# Shaping a minibinder against Siglec-7

An arginine is the landmark of this site on sialic acid-binding Ig-like lectin 7 (Siglec-7), where it sits on a strand beside a cluster of aromatic side chains. The structures and binding outcomes described here all come from computation, not measurement.

Target sequence: MLLLLLLPLLWGRERVEGQKSNRKDYSLTMQSSVTVQEGMCVHVRCSFSYPVDSQTDSDPVHGYWFRAGNDISWKAPVATNNPAWAVQEETRDRFHLLGDPQTKNCTLSIRDARMSDAGRYFFRMEKGNIKWNYKYDQLSVNVTG

Starting binder, 63 residues: QTLQELRNANDAIMKEGGDAEKARALLEAVKARKRARGKEDDEDEDDELDFLIFASKEIIKRQ

This is the structural model for those sequences.
Amino acid sequence: MLLLLLLPLLWGRERVEGQKSNRKDYSLTMQSSVTVQEGMCVHVRCSFSYPVDSQTDSDPVHGYWFRAGNDISWKAPVATNNPAWAVQEETRDRFHLLGDPQTKNCTLSIRDARMSDAGRYFFRMEKGNIKWNYKYDQLSVNVTG
Amino acid sequence: QTLQELRNANDAIMKEGGDAEKARALLEAVKARKRARGKEDDEDEDDELDFLIFASKEIIKRQ
Repeated sequence: MLLLLLLPLLWGRERVEGQKSNRKDYSLTMQSSVTVQEGMCVHVRCSFSYPVDSQTDSDPVHGYWFRAGNDISWKAPVATNNPAWAVQEETRDRFHLLGDPQTKNCTLSIRDARMSDAGRYFFRMEKGNIKWNYKYDQLSVNVTG
Repeated sequence: QTLQELRNANDAIMKEGGDAEKARALLEAVKARKRARGKEDDEDEDDELDFLIFASKEIIKRQ
């Protein structure tokens, strides 16, 4: 039967394309912007999701907040729960990852806001082999004088 | 070298305290992967390769 000989080939080819759906399994919920007066403090509530994989169940979850640029120009994170990373000096001790990424919480705290803090920021998660940049769900920080 | 193998290498280097020689080797492997990809339309892989370049450079600087 000619159709039976074709099914194995079609199965193999179409299975390989499943990698595109991985993007849909990542989501982040947060307000798109926050306004804070210079010198004041704000908390930005944030939660996120990623695919569940029993093979990585015991891996720790690390979160990172990064300053966004016009191009993706990577600099040190402004906040993280991973002690292996130094944070950006300009925001050190003022930006904190208040949420525990282990509980899918990315809440960001900004203390003693400065005019130079204005800009866009995004969250990155890492759990074993699962790593994701939530680049379409960025936070715009506005600072008023 | 696949993207996942490069990510795993970065993880191992970070866990071992950030060996600069290994980080330099990873940096060259990531650059080679980026050149070999061509002009494929996968933004997420481009972002991650750029992150791995940055991460490797940070390890090298701090050593």

That arginine is the target's Arg124, and the starting binder's Glu48 forms a salt bridge with it. Along the same helix, helix 3, the binder's Phe51 and Phe54 lie against the target's Trp74 and Trp85, while a run of acidic residues faces the target's Lys135. Helix 1 reaches the target's Lys131, Ala84 and Trp85.

Every substitution is made in the binder. Each design is built on, and compared with, the current lead, which at first is the starting binder.

## What happens with Asn8 to Asp, Glu48 to Asp and Glu58 to Lys?

The design comes out far behind in the prediction, with no reliable pose. In the lead, Asn8 grazes the target's Asn129, Glu48 pairs with Arg124 and Glu58 rests on Trp85. Aspartate shortens the reach toward the arginine, but the other two substitutions alter charge, so the cause is unresolved.

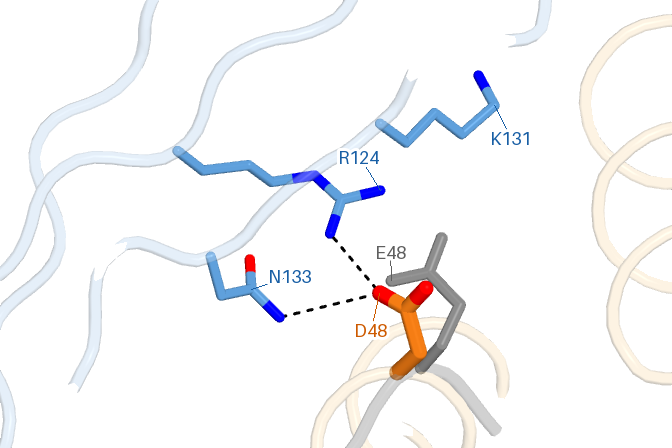
Glu48 to Asp near the target's Arg124, Lys131 and Asn133, with the old side chain gray, the new one orange and target residues blue. Only one of the repeated predictions is pictured each time, with dashes for its possible hydrogen bonds; the text counts only contacts that most of the models share.

## How do Arg7 to Leu, Asp50 to Met and Ala55 to Val fare?

The calculation strongly disfavors them and finds no dependable binding position. Leucine cannot make the side-chain hydrogen bond that Arg7 offers the target's Lys131 backbone. Valine adds bulk where Ala55 meets Trp85, and methionine replaces an acid at the fringe of Trp74. Any of these could contribute.

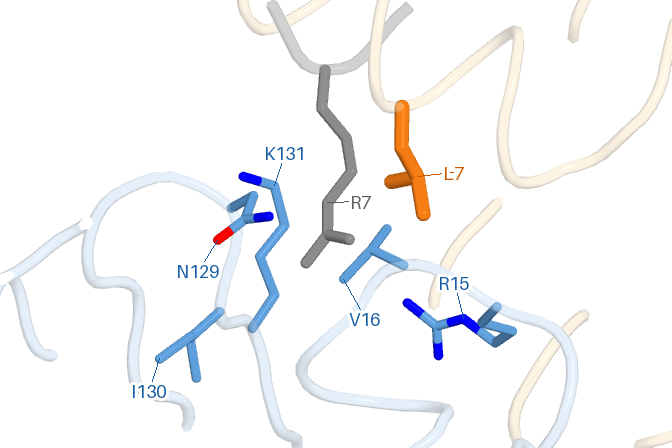
Arg7 to Leu beside the target's Asn129, Ile130 and Lys131.

## What comes of Glu48 to Asp, Phe54 to Leu and Glu58 to Leu?

Predicted affinity decreases sharply. Yet Asp48 keeps the salt bridge to the target's Arg124, Leu54 adds Phe66 and Ala76 to the phenylalanine's partners, and Leu58 touches Ala76 as well as Trp85. These contacts do not explain the loss: touching more residues need not mean fitting better.

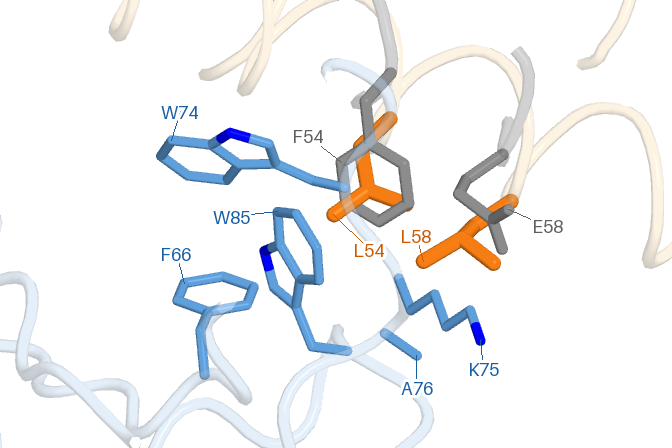
Phe54 to Leu and Glu58 to Leu among the target's Phe66, Trp74, Ala76 and Trp85.

## Where do Glu43 to Gln, Glu48 to Leu and Phe54 to His leave the design?

It falls far behind in the prediction, and its placement is uncertain. The substitutions remove the charges that pair with the target's Lys135 and Arg124, and put a more polar ring against Trp74 and Trp85. Their separate effects cannot be told apart.

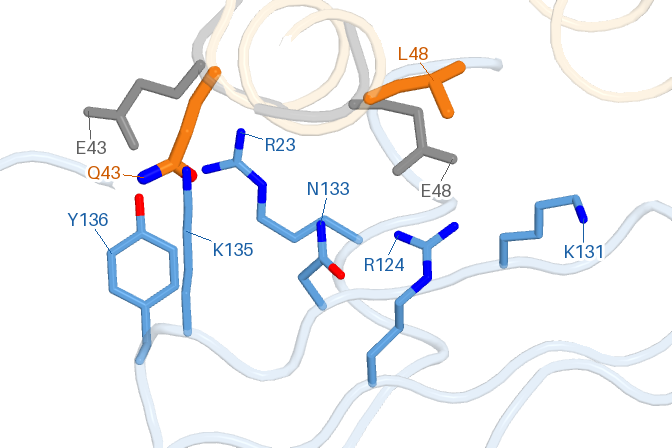
Glu43 to Gln and Glu48 to Leu, laid onto the earlier design's pose, near the target's Arg124, Lys135 and Tyr136.

## What does Phe54 to Glu do?

This substitution is heavily disfavored by the calculation. Phenylalanine lies against the target's Trp74, Lys75 and Trp85, whereas glutamate keeps only Lys75. A charged side chain appears to be a poor replacement for a nonpolar ring beside two tryptophans, even with a lysine nearby.

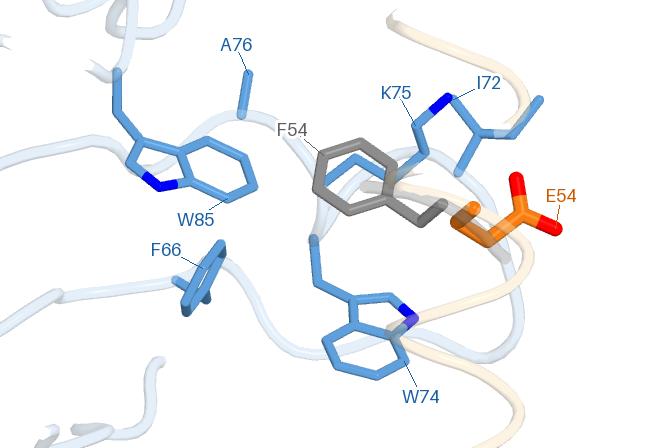
Phe54 to Glu facing the target's Trp74, Lys75 and Trp85.

## What follows from Arg7 to Ile, Asp47 to Arg and Glu48 to Asp?

Predicted affinity decreases greatly, and no trustworthy pose emerges. Arg47 puts a positive charge where aspartate paired with the target's Lys135, so repulsion is plausible. However, Ile7 also gives up the hydrogen bond to Lys131, and Asp48 has less reach toward Arg124.

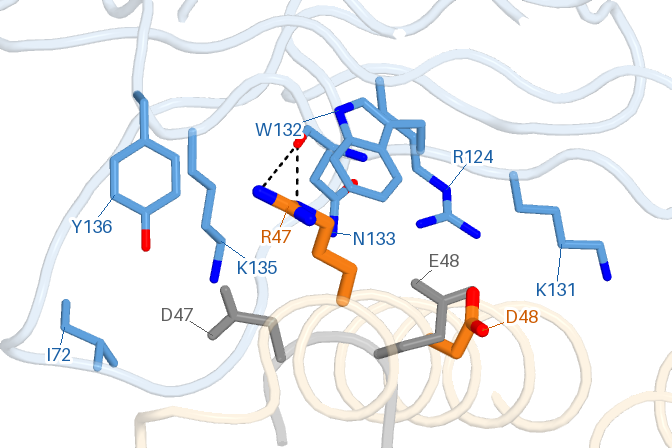
Asp47 to Arg and Glu48 to Asp near the target's Arg124, Asn133 and Lys135.

## What is the effect of Gly18 to Gln, Lys39 to Asp and Asp47 to Thr?

The design comes out ahead in the prediction and becomes the current lead, carrying all three forward. Thr47 trades the salt bridge with the target's Lys135 for a hydrogen bond and also nestles against Trp74 and Asn133. Glu48 gains a hydrogen bond to Asn133.

Threonine's hydroxyl and methyl groups may suit this partly polar, partly aromatic spot. In the binder's loops, Gln18 only brushes the target's Ala84 and Asp39 makes no lasting contact, but the gain cannot be assigned to any one substitution.

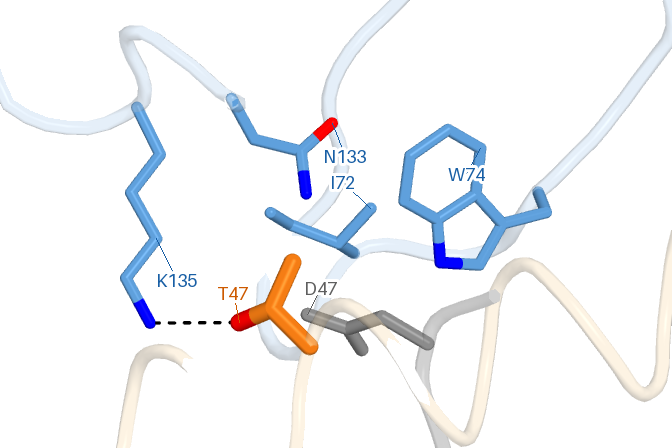
Asp47 to Thr beside the target's Trp74, Asn133 and Lys135.

## How does the calculation treat Arg7 to Trp, Phe54 to Tyr and Arg62 to Lys?

It strongly disfavors the combination and gives no firm pose. Tryptophan brings a bulky ring to the target's Lys131, and tyrosine adds a hydroxyl near Trp74 and Trp85. Arg62 only skims Ala84, making it a less obvious suspect.

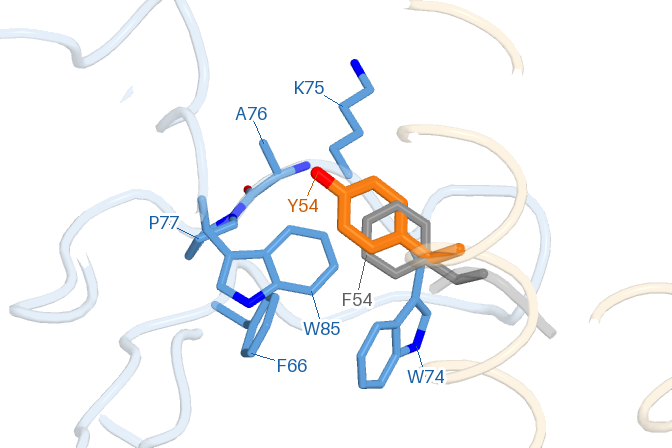
Phe54 to Tyr near the target's Trp74, Ala76 and Trp85.

## What results from Glu5 to Trp, Asp42 to Leu and Phe54 to Gly?

Predicted affinity decreases steeply. Positions 5 and 42 have no steady partners before or after, while Gly54 is left barely reaching the target's Trp74 and Lys75. The binder shifts, and Thr47 meets the target's Phe122 but loses its hydrogen bond to Lys135. The missing ring and glycine's tendency to loosen helices are plausible causes, though neither is isolated here.

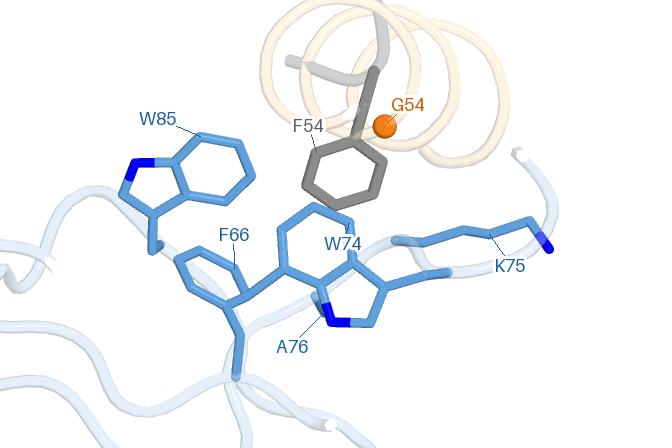
Phe54 to Gly opposite the target's Trp74, Lys75 and Trp85.

## What happens with Arg7 to Gln?

The calculation favors it, and this design becomes the current lead. Gln7, on helix 1, still rests against the target's Lys131 but lacks arginine's hydrogen bond to the backbone. Removing a positive charge beside a lysine may outweigh that loss, with glutamine keeping the position polar.

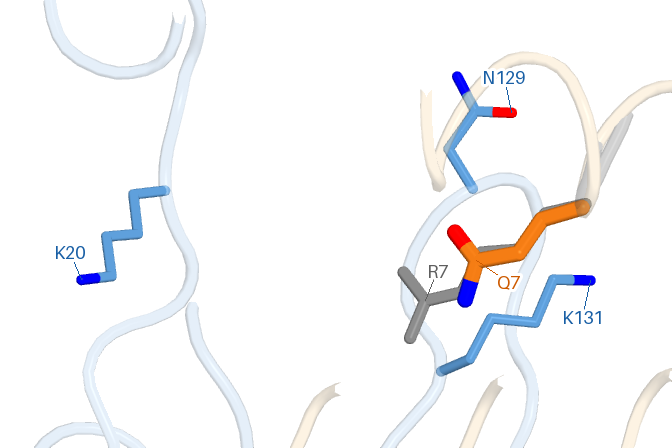
Arg7 to Gln near the target's Lys20, Asn129 and Lys131.

## How does Arg62 to Lys fare?

Predicted affinity is about unchanged, so the lead keeps arginine. In this lead, Arg62 at the end of helix 3 hydrogen-bonds to the target's Ala84 backbone, which lysine only grazes. That peripheral bond seems to contribute little.

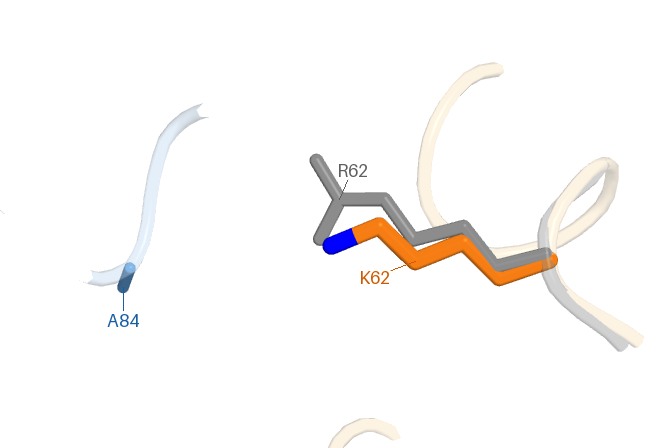
Arg62 to Lys by the target's Ala84, with the old binder laid onto the new pose.

## What comes of Glu40 to Ile, Glu48 to Pro and Ala55 to Val?

The design lands far behind in the prediction, without a credible pose. Proline cannot reproduce Glu48's bonds to the target's Arg124 and Asn133, and it may distort helix 3. Valine could crowd Trp85, while position 40 has no steady contact to lose. The individual effects remain unknown.

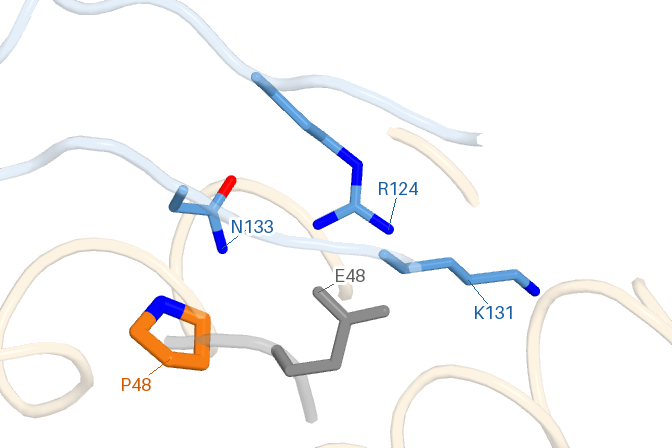
Glu48 to Pro near the target's Arg124, Lys131 and Asn133.

## What do Thr47 to Asp, Phe54 to Tyr and Ser56 to Leu do?

Together they are strongly disfavored by the calculation. Asp47 regains the salt bridge to the target's Lys135 but no longer lies against Asn133. Tyr54 keeps both tryptophans and hydrogen-bonds to the target's Ala76 backbone, while Leu56 finds no partner. The binder moves, and its Met14 leaves Trp85. The new polar bonds may come at the cost of overall fit.

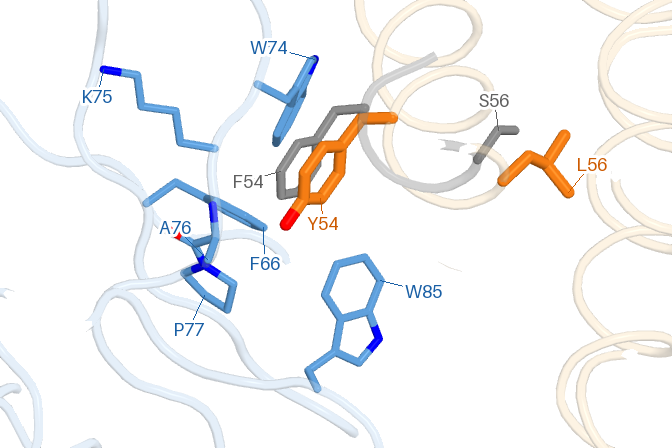
Phe54 to Tyr and Ser56 to Leu, with the target's Trp74, Ala76 and Trp85.

## What is the effect of Glu48 to Ser?

Predicted affinity decreases by a wide margin. Serine hydrogen-bonds to the target's Arg124 and Asn133 but cannot form a salt bridge. The pose shifts: Thr47 and Phe51 pick up new neighbors, while the binder's Asp44 loses the target's Arg23 and Trp132, and Glu43 loses a backbone hydrogen bond to Lys135. Glutamate's charge and length may help hold the helix in place.

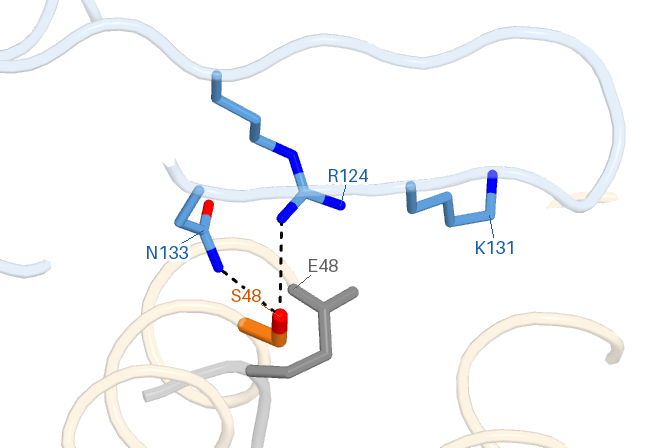
Glu48 to Ser facing the target's Arg124 and Asn133.

## Where do Gln7 to Tyr, Asp42 to Gln and Phe51 to Leu leave the design?

It trails far behind in the prediction and has no settled pose. Phe51 sits amid the target's Phe66, Trp74, Trp85 and Arg124, a space leucine may fill less well. Added bulk beside the target's Lys131, or the loss of an acid near its Lys20, could also matter.

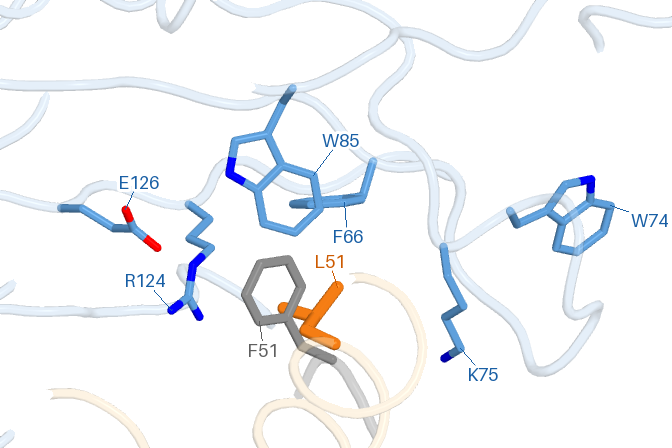
Phe51 to Leu among the target's Phe66, Trp74, Trp85 and Arg124.

## What follows from Glu40 to Gln?

The calculation puts it roughly level with the lead, which keeps glutamate. Neither side chain makes steady contact with the target from this loop, so the charge here appears to matter little.

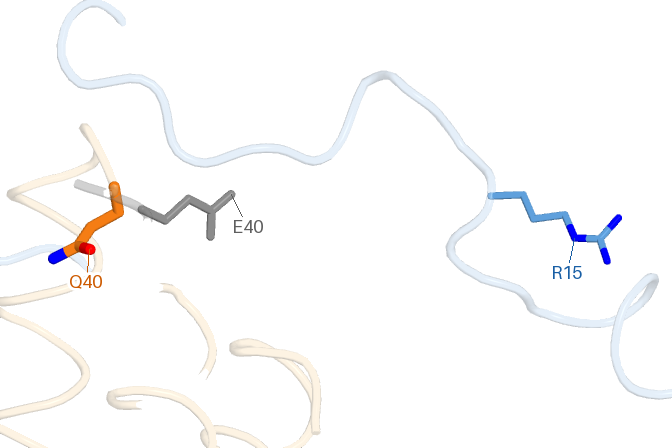
Glu40 to Gln, shown with the target's Arg15.

## How does the calculation treat Phe54 to Asp?

It disfavors the substitution heavily. The lead's ring covers the target's Trp74, Lys75, Ala76 and Trp85, but aspartate scarcely reaches the first two. The binder shifts, and new bonds from Gln18 to the target's Ala84 and from Asp44 to Lys135 do not compensate. As with glutamate, lost nonpolar packing is the likely reason.

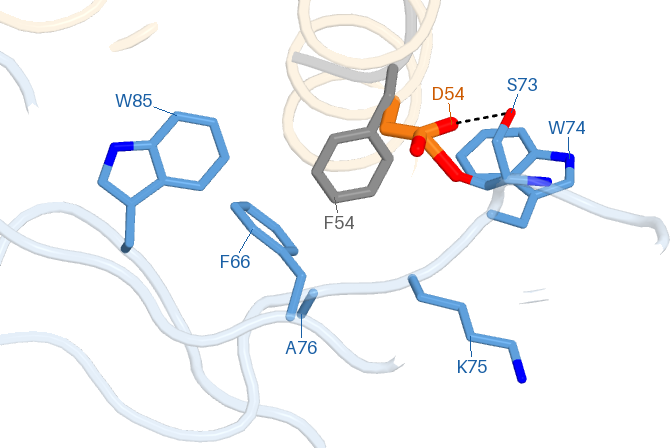
Phe54 to Asp opposite the target's Trp74, Lys75, Ala76 and Trp85.

## What results from Glu48 to Ala?

Predicted affinity decreases, though less than with serine. Alanine loses the salt bridge to the target's Arg124 and only brushes Asn133. Nearby, the binder's Asp44 trades a hydrogen bond with Tyr136 for a salt bridge with Lys135. Both substitutions point to the value of glutamate's charge, and alanine may cost less because it favors a helix and leaves the pose largely in place.

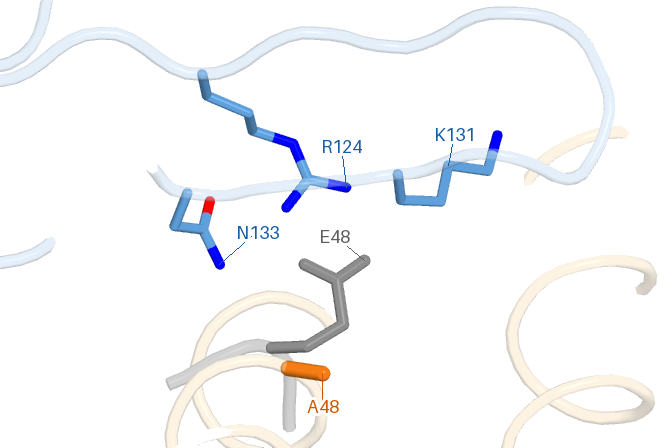
Glu48 to Ala near the target's Arg124 and Asn133.

## What happens with Asp50 to Glu?

The design comes out far behind in the prediction. Asp50 hardly touches the target's Trp74, whereas the longer glutamate presses against it and the pose shifts. Crowding the tryptophan with a charged group may be responsible, although the contacts alone do not account for so large a loss.

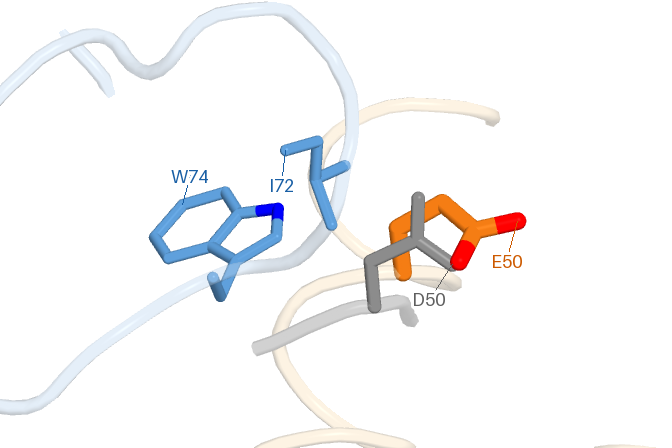
Asp50 to Glu beside the target's Ile72 and Trp74.

## Which design is best overall?

The best design carries Arg7 to Gln, Gly18 to Gln, Lys39 to Asp and Asp47 to Thr. It comes out far ahead of the starting binder in the prediction, and its interface is modelled with confidence.

Final binder: QTLQELQNANDAIMKEGQDAEKARALLEAVKARKRARGDEDDEDEDTELDFLIFASKEIIKRQ

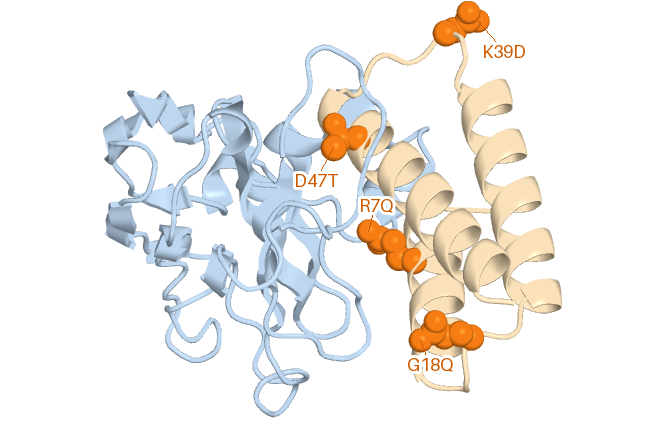
The whole final complex, with the target pale blue, the binder pale orange and the side chains that differ from the start as orange spheres.

## What does this target want from a binder?

The predictions favor a helix that brings nonpolar rings to the target's Trp74 and Trp85 and a long acidic side chain to Arg124. The best evidence is for the binder's Phe54 and Glu48, where single substitutions lower predicted affinity. Phe51 and the small Ala55 complete the modelled core, though they are only ever changed alongside other residues.

Around that core, the predictions favor neutral, polar Gln7 over arginine beside the target's Lys131, and Thr47, as part of a combination, between Trp74 and Lys135. The binder's Glu43 and Asp44 pair with the target's Lys135 and Arg23, while its Asp11 pairs with Lys131 and its Met14 rests on Ala84 and Trp85. Positions 40 and 62 tolerate the conservative substitutions tried singly.

The calculation argues against an acid at position 54, a small neutral residue at 48 and a longer acid at 50. It also cautions against chasing extra contacts, since several designs gain them and still come out far behind.